The target is a DUF2185 domain-containing protein from Treponema, and the sequence used here may be one domain of it.

Target sequence: MERTWSEELKNTTREIAGTGCMLQSIDGKSGIYVSAGNGSIEIHGIEDSGWMPLPTEEVIATFSNLEAMIEAGWVVD

The binder is a nanobody (VHH), starting from this sequence: DVQLVESGGGLVQPGGSLRLSCAASGRSLRLLKMGWFRQAPGKEREFVVAIRLAGRTEDAVSLEGRFTISRDNAKNTVYLQINSLRPEDTAVYYCASGEFGFFALLNNEEYYDYWGQGTLVTVSS

Co-folded model of the target and the binder:
């Protein structure tokens, strides 16, 4: 059965997502939310710094707005 | 502030199973990472298992998958299922929560802000 995110988690994502947040996709990928300006959102790869994960230069996905990101299966983690 | 109250500890025999509960109040668990730690007599407190907001879990490799965390946000409660209990699992088990979302470090107690008082699990030898 295909995984789906609960409405509760999607709503939490709407409430707290912002630059620096760790995100998880429905297909198991991880990334970091980076605001690109104009409401655009980039999801970046994660660099393990030993203290906290930091975004790499790799852009995994780009969305025009938060709802597009959530519809594509990305939520806060 | 978040208050955490563990329950479900007790005396069990080797090979048995036990489920611990951690009831949270003050804030909704949907906004919190949650973890379990334990401290055996005469030892340092150690990481057992944790769960992220989206449900991904991480456990201590040395515990061989015998410990499973789950959460029920509607009941504002987190659980620890302990299977195949051994005498060395005797410890005080602590529930902990944290607000911060940078979690390659789920196994580091410094990133948990609120702690319960613990519940004792004793496995007969």
């Amino acid at each position: 059965m295909e995984r789906t995110w609960s409405e509760e988690l999607k709503n939490t994502t709407r409430e707290i997502a912002g630059t620096g947040c760790m995100l998880q996709s429905i297909d198991g990928k991880s990334g970091i939310y980076v605001s690109a300006g104009n409401g655009s959102i980039e999801i970046h790869g994660i660099e393990d710094s030993g203290w906290m994960p930091l975004p790499t230069e790799e852009v995994i996905a780009t969305f025009s707005n938060l709802e597009a990101m959530i519809e594509a299966g990305w939520v806060v983690d | 502030d978040v208050q955490l109250v563990e329950s479900g500890g007790g005396l069990v025999q080797p090979g048995g199973s036990l489920r611990l509960s951690c009831a949270a109040s003050g804030r909704s668990l949907r906004l919190l990472k949650m973890g379990w730690f334990r401290q055996a007599p005469g030892k340092e407190r150690e990481f057992v298992v944790a769960i992220r907001l989206a449900g991904r879990t991480e456990d201590a490799v040395s515990l061989e998958g015998r410990f499973t965390i789950s959460r029920d946000n509607a009941k504002n409660t987190v659980y620890l299922q302990i299977n195949s209990l051994r005498p060395e699992d005797t410890a005080v088990y602590y529930c902990a929560s944290g607000e911060f979302g940078f979690f390659a470090l789920l196994n580091n107690e410094e990133y948990y802000d609120y702690w319960g008082q613990g519940t004792l699990v004793t496995v007969s030898s």

Numbering is sequential along each chain. The target's site comprises a helix bearing E8, T12, E15 and I16, strands bearing M22, Q24 and V76, and loop residues including W5, W51 and the terminal D77. Initially, the binder's CDR1 meets the helix, CDR2 gathers around D77, and CDR3 reaches toward W51.

All structures and binding outcomes here are computed, not measured. Each candidate is built from and compared with the reference, the best design so far, and its changes are carried forward only if it ranks higher.

## Candidate 1

Under R52H, L53R and R56T, predicted binding to the target is far worse. In the reference's CDR2, R52 and L53 rest against target D77, while R56 lies on target Q24 and hydrogen-bonds to target S30 and the G28 backbone. The variant has no reliable pose, and the loss cannot be assigned to any one change.

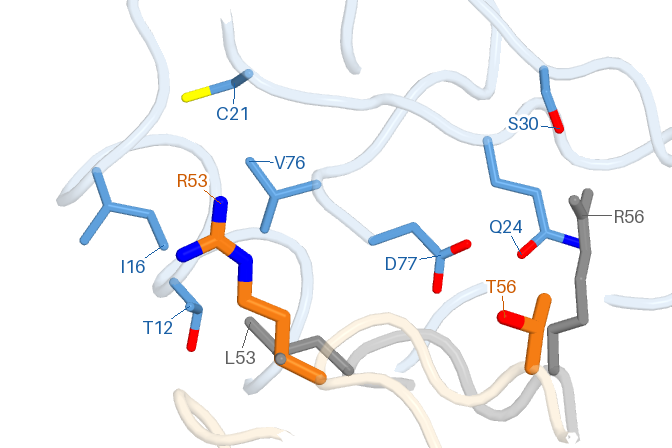
L53R and R56T laid onto the reference pose near target Q24, S30 and D77, with old side chains gray, new ones orange and target residues blue. Dashes in these pictures mark polar contacts in a single prediction; the text follows the consensus of the predictions, so the two can differ.

## Candidate 2

The computed verdict on L53F, R56K and A104V is that binding worsens. The changes enlarge side chains beside target D77 and P53 and shorten the one reaching target S30. Crowding or lost hydrogen bonds are plausible causes, but the new contacts are uncertain.

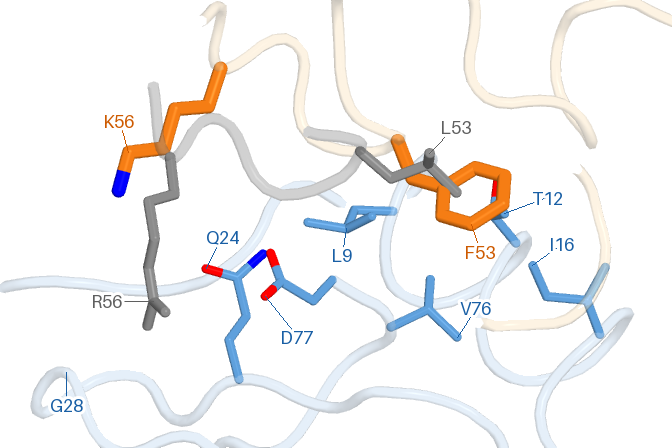
L53F and R56K near target Q24, G28, V76 and D77.

## Candidate 3

The G55R, G101V and L105R variant looks, as modelled, like a worse binder than the reference. The original glycines only graze target D77 and M22, and the leucine lies against target W51. No dependable pose emerges, though replacing glycines may restrict the loops, and arginine puts charge into a nonpolar contact.

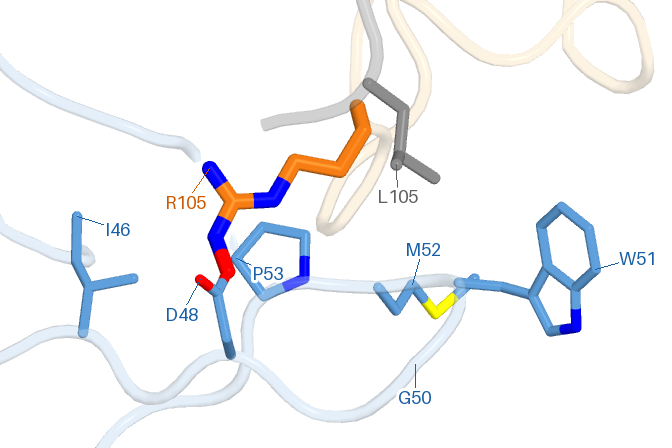
L105R near target W51, M52 and P53.

## Candidate 4

Under R30K, L31I and Y111A, predicted binding is about the same, and the reference stays. Binder R30 lies against target E8, hydrogen-bonds to T12 and forms a salt bridge with E15, whereas lysine merely brushes them. Alanine 111 gives up a faint contact with target W51. Meanwhile, binder I31 settles against target I16 and binder L53 against target V76, so nonpolar gains may offset the losses.

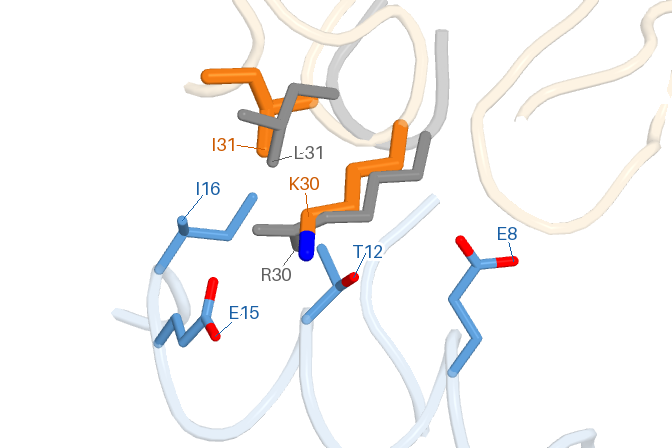
R30K and L31I beside target E8, T12, E15 and I16.

## Candidate 5

For R30K, F100L and Y111I, the predicted verdict is weaker binding. In this reference, F100 has no consistent partner and Y111 only skims target W51. The variant cannot be placed reliably. Since R30K also appears in the neutral candidate 4, the accompanying changes seem to matter, although the contacts do not show how.

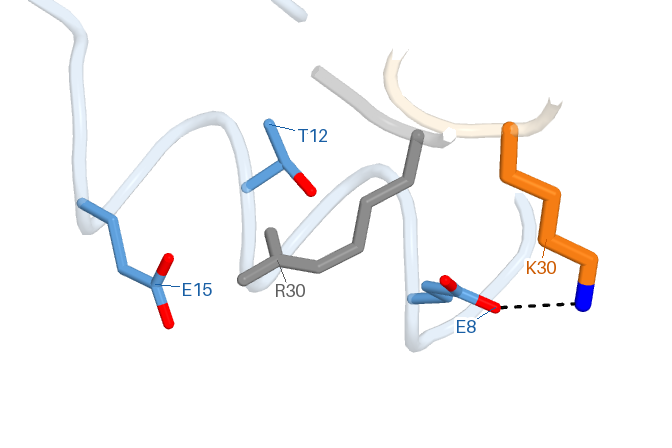
R30K beside target E8, T12 and E15.

## Candidate 6

The R52S variant is predicted to be a better binder and becomes the reference. Arginine at this CDR2 position simply leans on target D77, whereas serine keeps the contact and adds a hydrogen bond. Binder R56 exchanges its hydrogen bonds to target G28 and S30 for a salt bridge with D77, while binder A54 loses its backbone hydrogen bond to D77. Farther away, binder L31 and A104 gain packing on target I16 and M22, respectively. The smaller side chain probably lets the loop arrange itself more favorably around the aspartate.

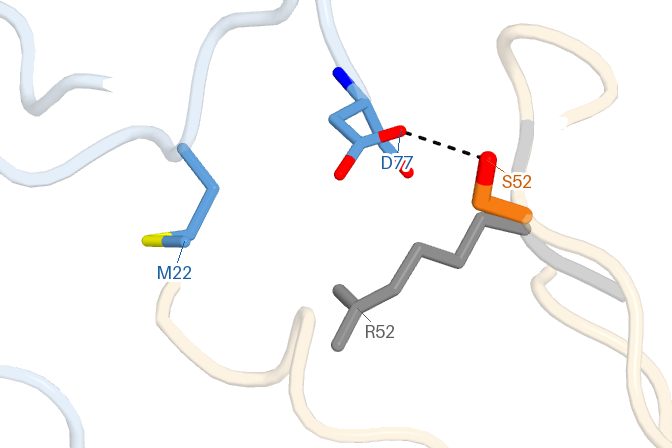
R52S with target M22 and D77.

## Candidate 7

Under L31F, E110I and Y111F, predicted binding is better, and all three are carried forward. In CDR1, phenylalanine 31 covers target T12 as well as I16, and neighboring R30 gains packing on T12. In CDR3, F111 stays against target W51 but lacks the hydrogen bond that tyrosine makes to its backbone in the preceding reference. Position 110 loses a glancing contact with the same tryptophan. Broader coverage of the helix is a reasonable explanation, though no change is isolated.

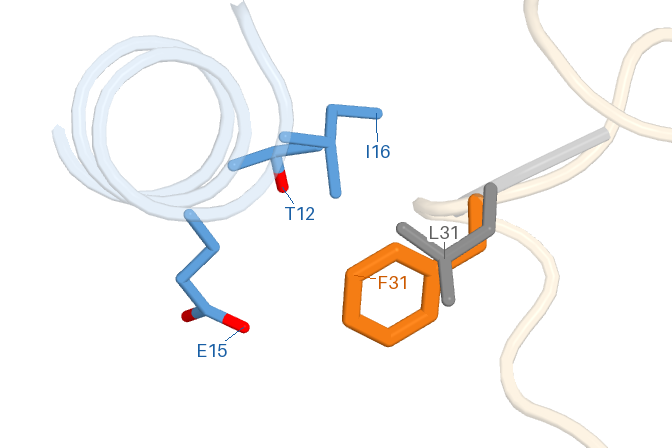
L31F beside target T12, E15 and I16.

## Candidate 8

The computed verdict on F100G is much weaker binding. In the current reference, this CDR3 ring lies among target I16, C21, V76 and D77, while glycine scarcely reaches I16. Binder R30 also loses packing on target T12, as does binder A54 on target Q24 and D77. In this sequence, removing the ring appears to leave a gap and loosen the other loops.

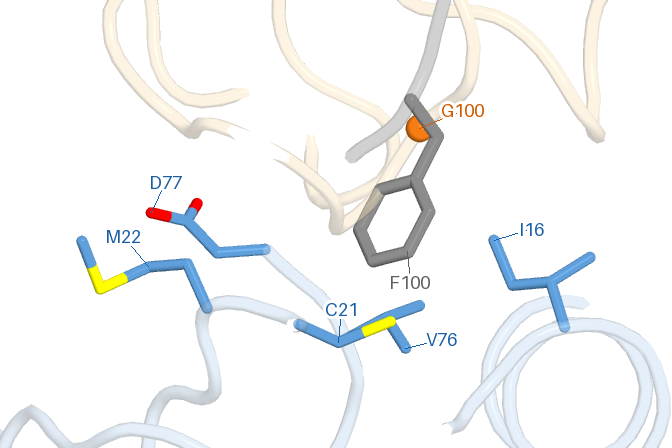
F100G among target I16, C21, V76 and D77.

## Candidate 9

The F31L, F100V and I110E variant looks like a far worse binder than the reference in the prediction. Leucine 31 retains only target T12, valine 100 retains only target I16, and position 110 remains without a steady partner. Binder R30 loses its salt bridge with target E15, and framework residue N73 its hydrogen bond to target E8. The smaller side chains may seat the binder less well on the helix.

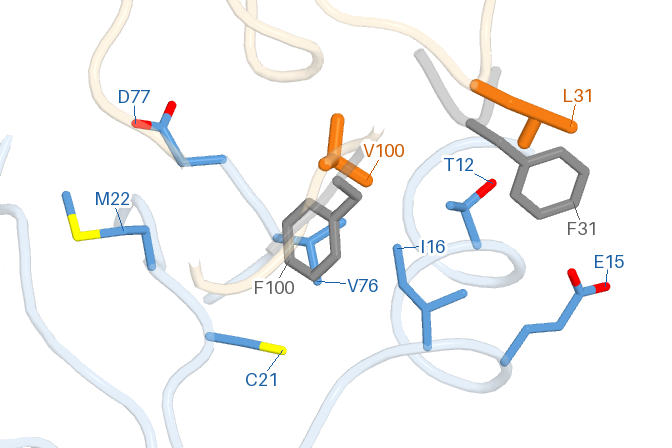
F100V and F31L near target T12, I16, C21 and V76.

## Candidate 10

Under R30L, A54F and R56K, binding is expected to be far worse. The changes replace the arginines paired with target E15 and D77, and put a large ring where alanine fits against target W5, Q24 and D77. Disrupted charge pairing and crowding are both possible, but there is no trustworthy pose to distinguish them.

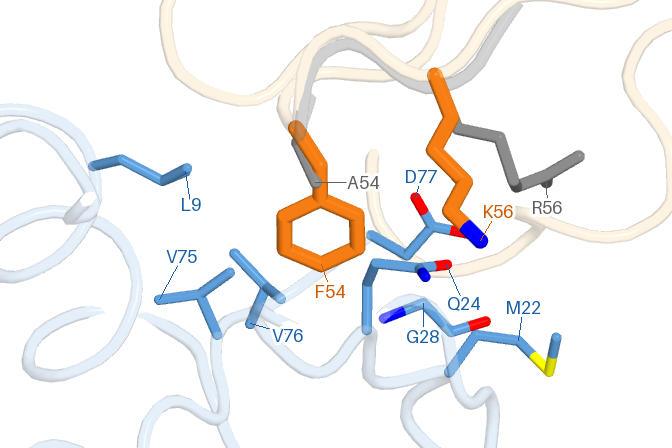
A54F and R56K laid onto the reference pose near target Q24, V76 and D77.

## Candidate 11

For R30M, L53F and A104D, the modelled verdict is a large loss of binding. Methionine cannot reproduce the salt bridge to target E15, and aspartate brings charge to a contact with nonpolar target M22. Phenylalanine adds bulk where binder L53 shares a backbone hydrogen bond with target D77. Any of these could contribute, as the variant's placement is unresolved.

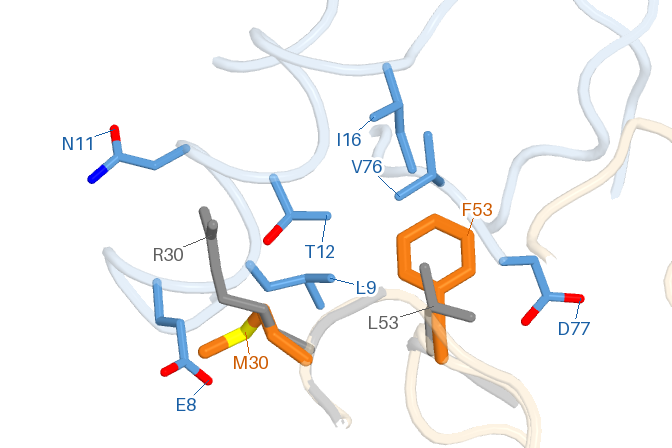
L53F and R30M laid onto the reference pose near target E8, T12, V76 and D77.

## Candidate 12

The R56I, G101A and L105F variant is predicted to bind far less well than the reference. Isoleucine cannot form a salt bridge with target D77, and phenylalanine reshapes a contact with target W51 and P53. Binder G101 has no steady partner here, though a methyl group could constrain its backbone. Without a reliable pose, these remain inferences.

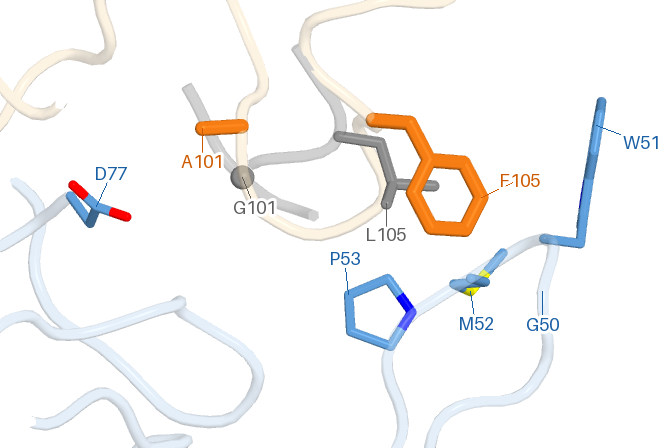
L105F and G101A laid onto the reference pose near target W51, M52 and P53.

## Candidate 13

Under A54K, A104L and F111I, computed binding is far worse. The reference's A54 fits against target W5, Q24 and D77, its A104 against target M22, and its F111 against target W51. The new arrangement is uncertain, but the alanine sites may lack room for long side chains, and isoleucine offers the tryptophan no aromatic face.

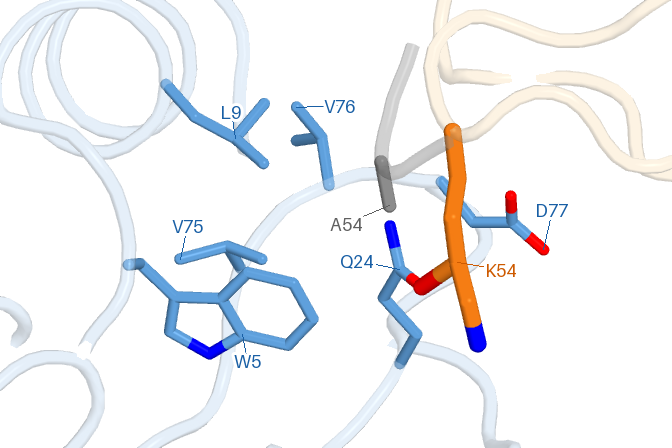
A54K near target W5, Q24 and D77.

## Candidate 14

The predicted verdict on R56K alone is much weaker binding. The salt bridge to target D77 disappears, leaving lysine in only marginal contact with target Q24, S30 and D77. Binder S52 loses a hydrogen bond to the D77 backbone, and binder F100 its packing on target V76. Positive charge is evidently insufficient here: arginine's reach and flat hydrogen-bonding group probably matter too.

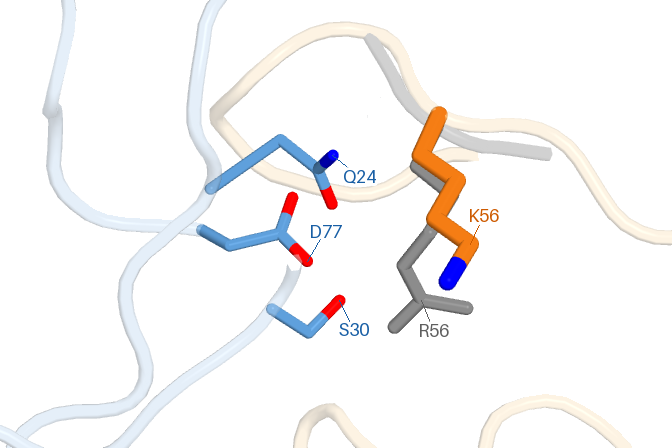
R56K beside target Q24, S30 and D77.

## Candidate 15

The F100G, A104S and I110E variant looks like a better binder in the prediction and becomes the reference. Glycine 100 again gives up the ring's packing, keeping only slight contact with target I16. This time, however, binder G101 forms a backbone-to-backbone hydrogen bond with target M22, and binder L53 gains packing on target V76. Serine 104 stays against M22, and position 110 still has no steady partner.

The contrast with candidate 8 shows that a change depends on its context. Together with A104S, I110E or both, glycine may allow CDR3 to lie against the target strand, replacing side-chain packing with backbone pairing.

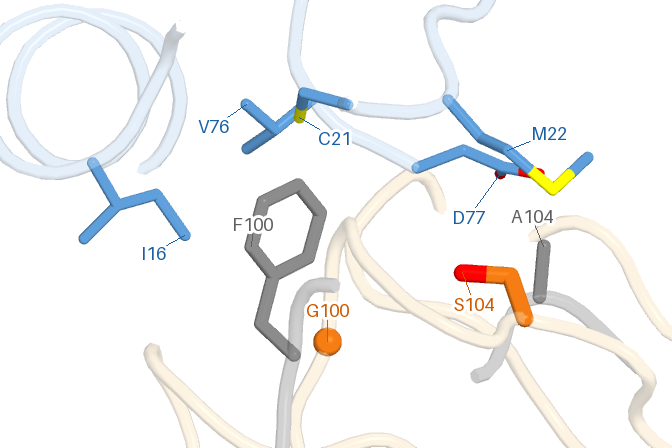
F100G and A104S near target I16, C21, M22 and V76.

## Candidate 16

Under S52E, predicted binding is far worse. Serine hydrogen-bonds to target D77, whereas glutamate would bring a longer, negatively charged side chain up to that acidic residue. Repulsion and crowding are likely, although no secure pose confirms them.

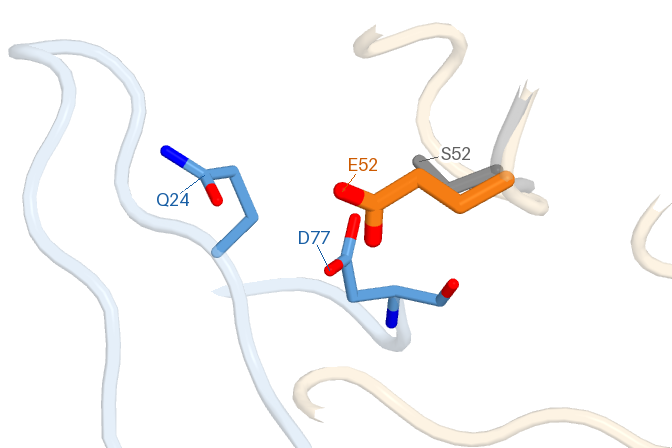
S52E laid onto the reference pose beside target Q24 and D77.

## Candidate 17

For R30S, L53S and G100R, the computed verdict is a large decline in binding. Serine 30 cannot form the salt bridge with target E15, and serine 53 offers little surface to target V76. Arginine 100 adds bulk and charge near target I16. The variant's position is uncertain, and the contributions cannot be separated.

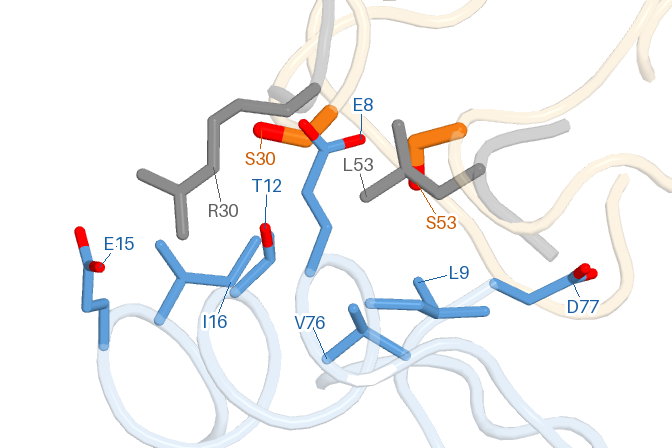
R30S and L53S laid onto the reference pose near target T12, E15, V76 and D77.

## The resulting design

Candidate 15 is the best overall, with predicted binding far better than that of the start and a confidently modelled interface. It carries L31F, R52S, F100G, A104S and Y111F, while position 110 is back to its original glutamate.

Final sequence: DVQLVESGGGLVQPGGSLRLSCAASGRSLRFLKMGWFRQAPGKEREFVVAISLAGRTEDAVSLEGRFTISRDNAKNTVYLQINSLRPEDTAVYYCASGEGGFFSLLNNEEFYDYWGQGTLVTVSS

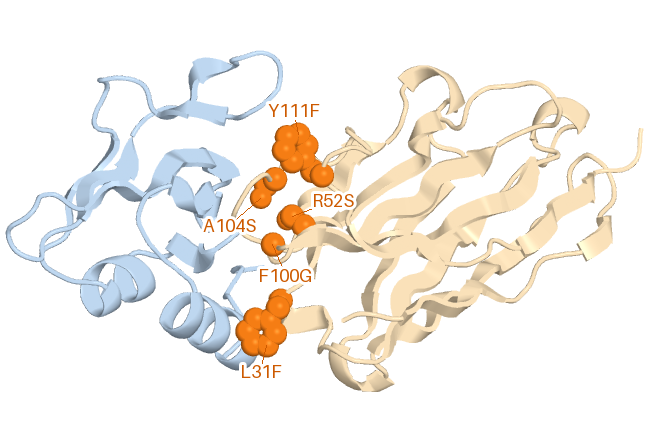
The whole final complex, with the target pale blue, the binder pale orange and side chains that differ from the start as orange spheres.

## What the target asks of a binder

The predictions favor a CDR2 fitted closely around target D77. It has a small hydrogen-bonding serine at 52, a leucine at 53 that packs on target V76 and pairs its backbone with D77, a compact alanine at 54, and arginine at 56 for the salt bridge. The evidence is clearest at 52 and 56, where single changes are tested.

Along the target helix, the favored design uses arginine 30 to pair with E15, an aromatic residue at 31 to cover T12 and I16, and framework N73 to hydrogen-bond to E8. In CDR3, the G101 backbone and small S104 meet target M22, while nonpolar F102, F103, L105 and F111 cover target G20, C21 and W51 through P53. Glycine at binder position 100 is favored only in the company of S104 and E110; removing the ring on its own is costly.

The predictions argue against an acidic side chain at binder position 52 and lysine at 56. More tentatively, because these changes occur in groups, they disfavor bulky replacements at 53, 54 and 104, substitution of G101, and loss of the positive charge at 30.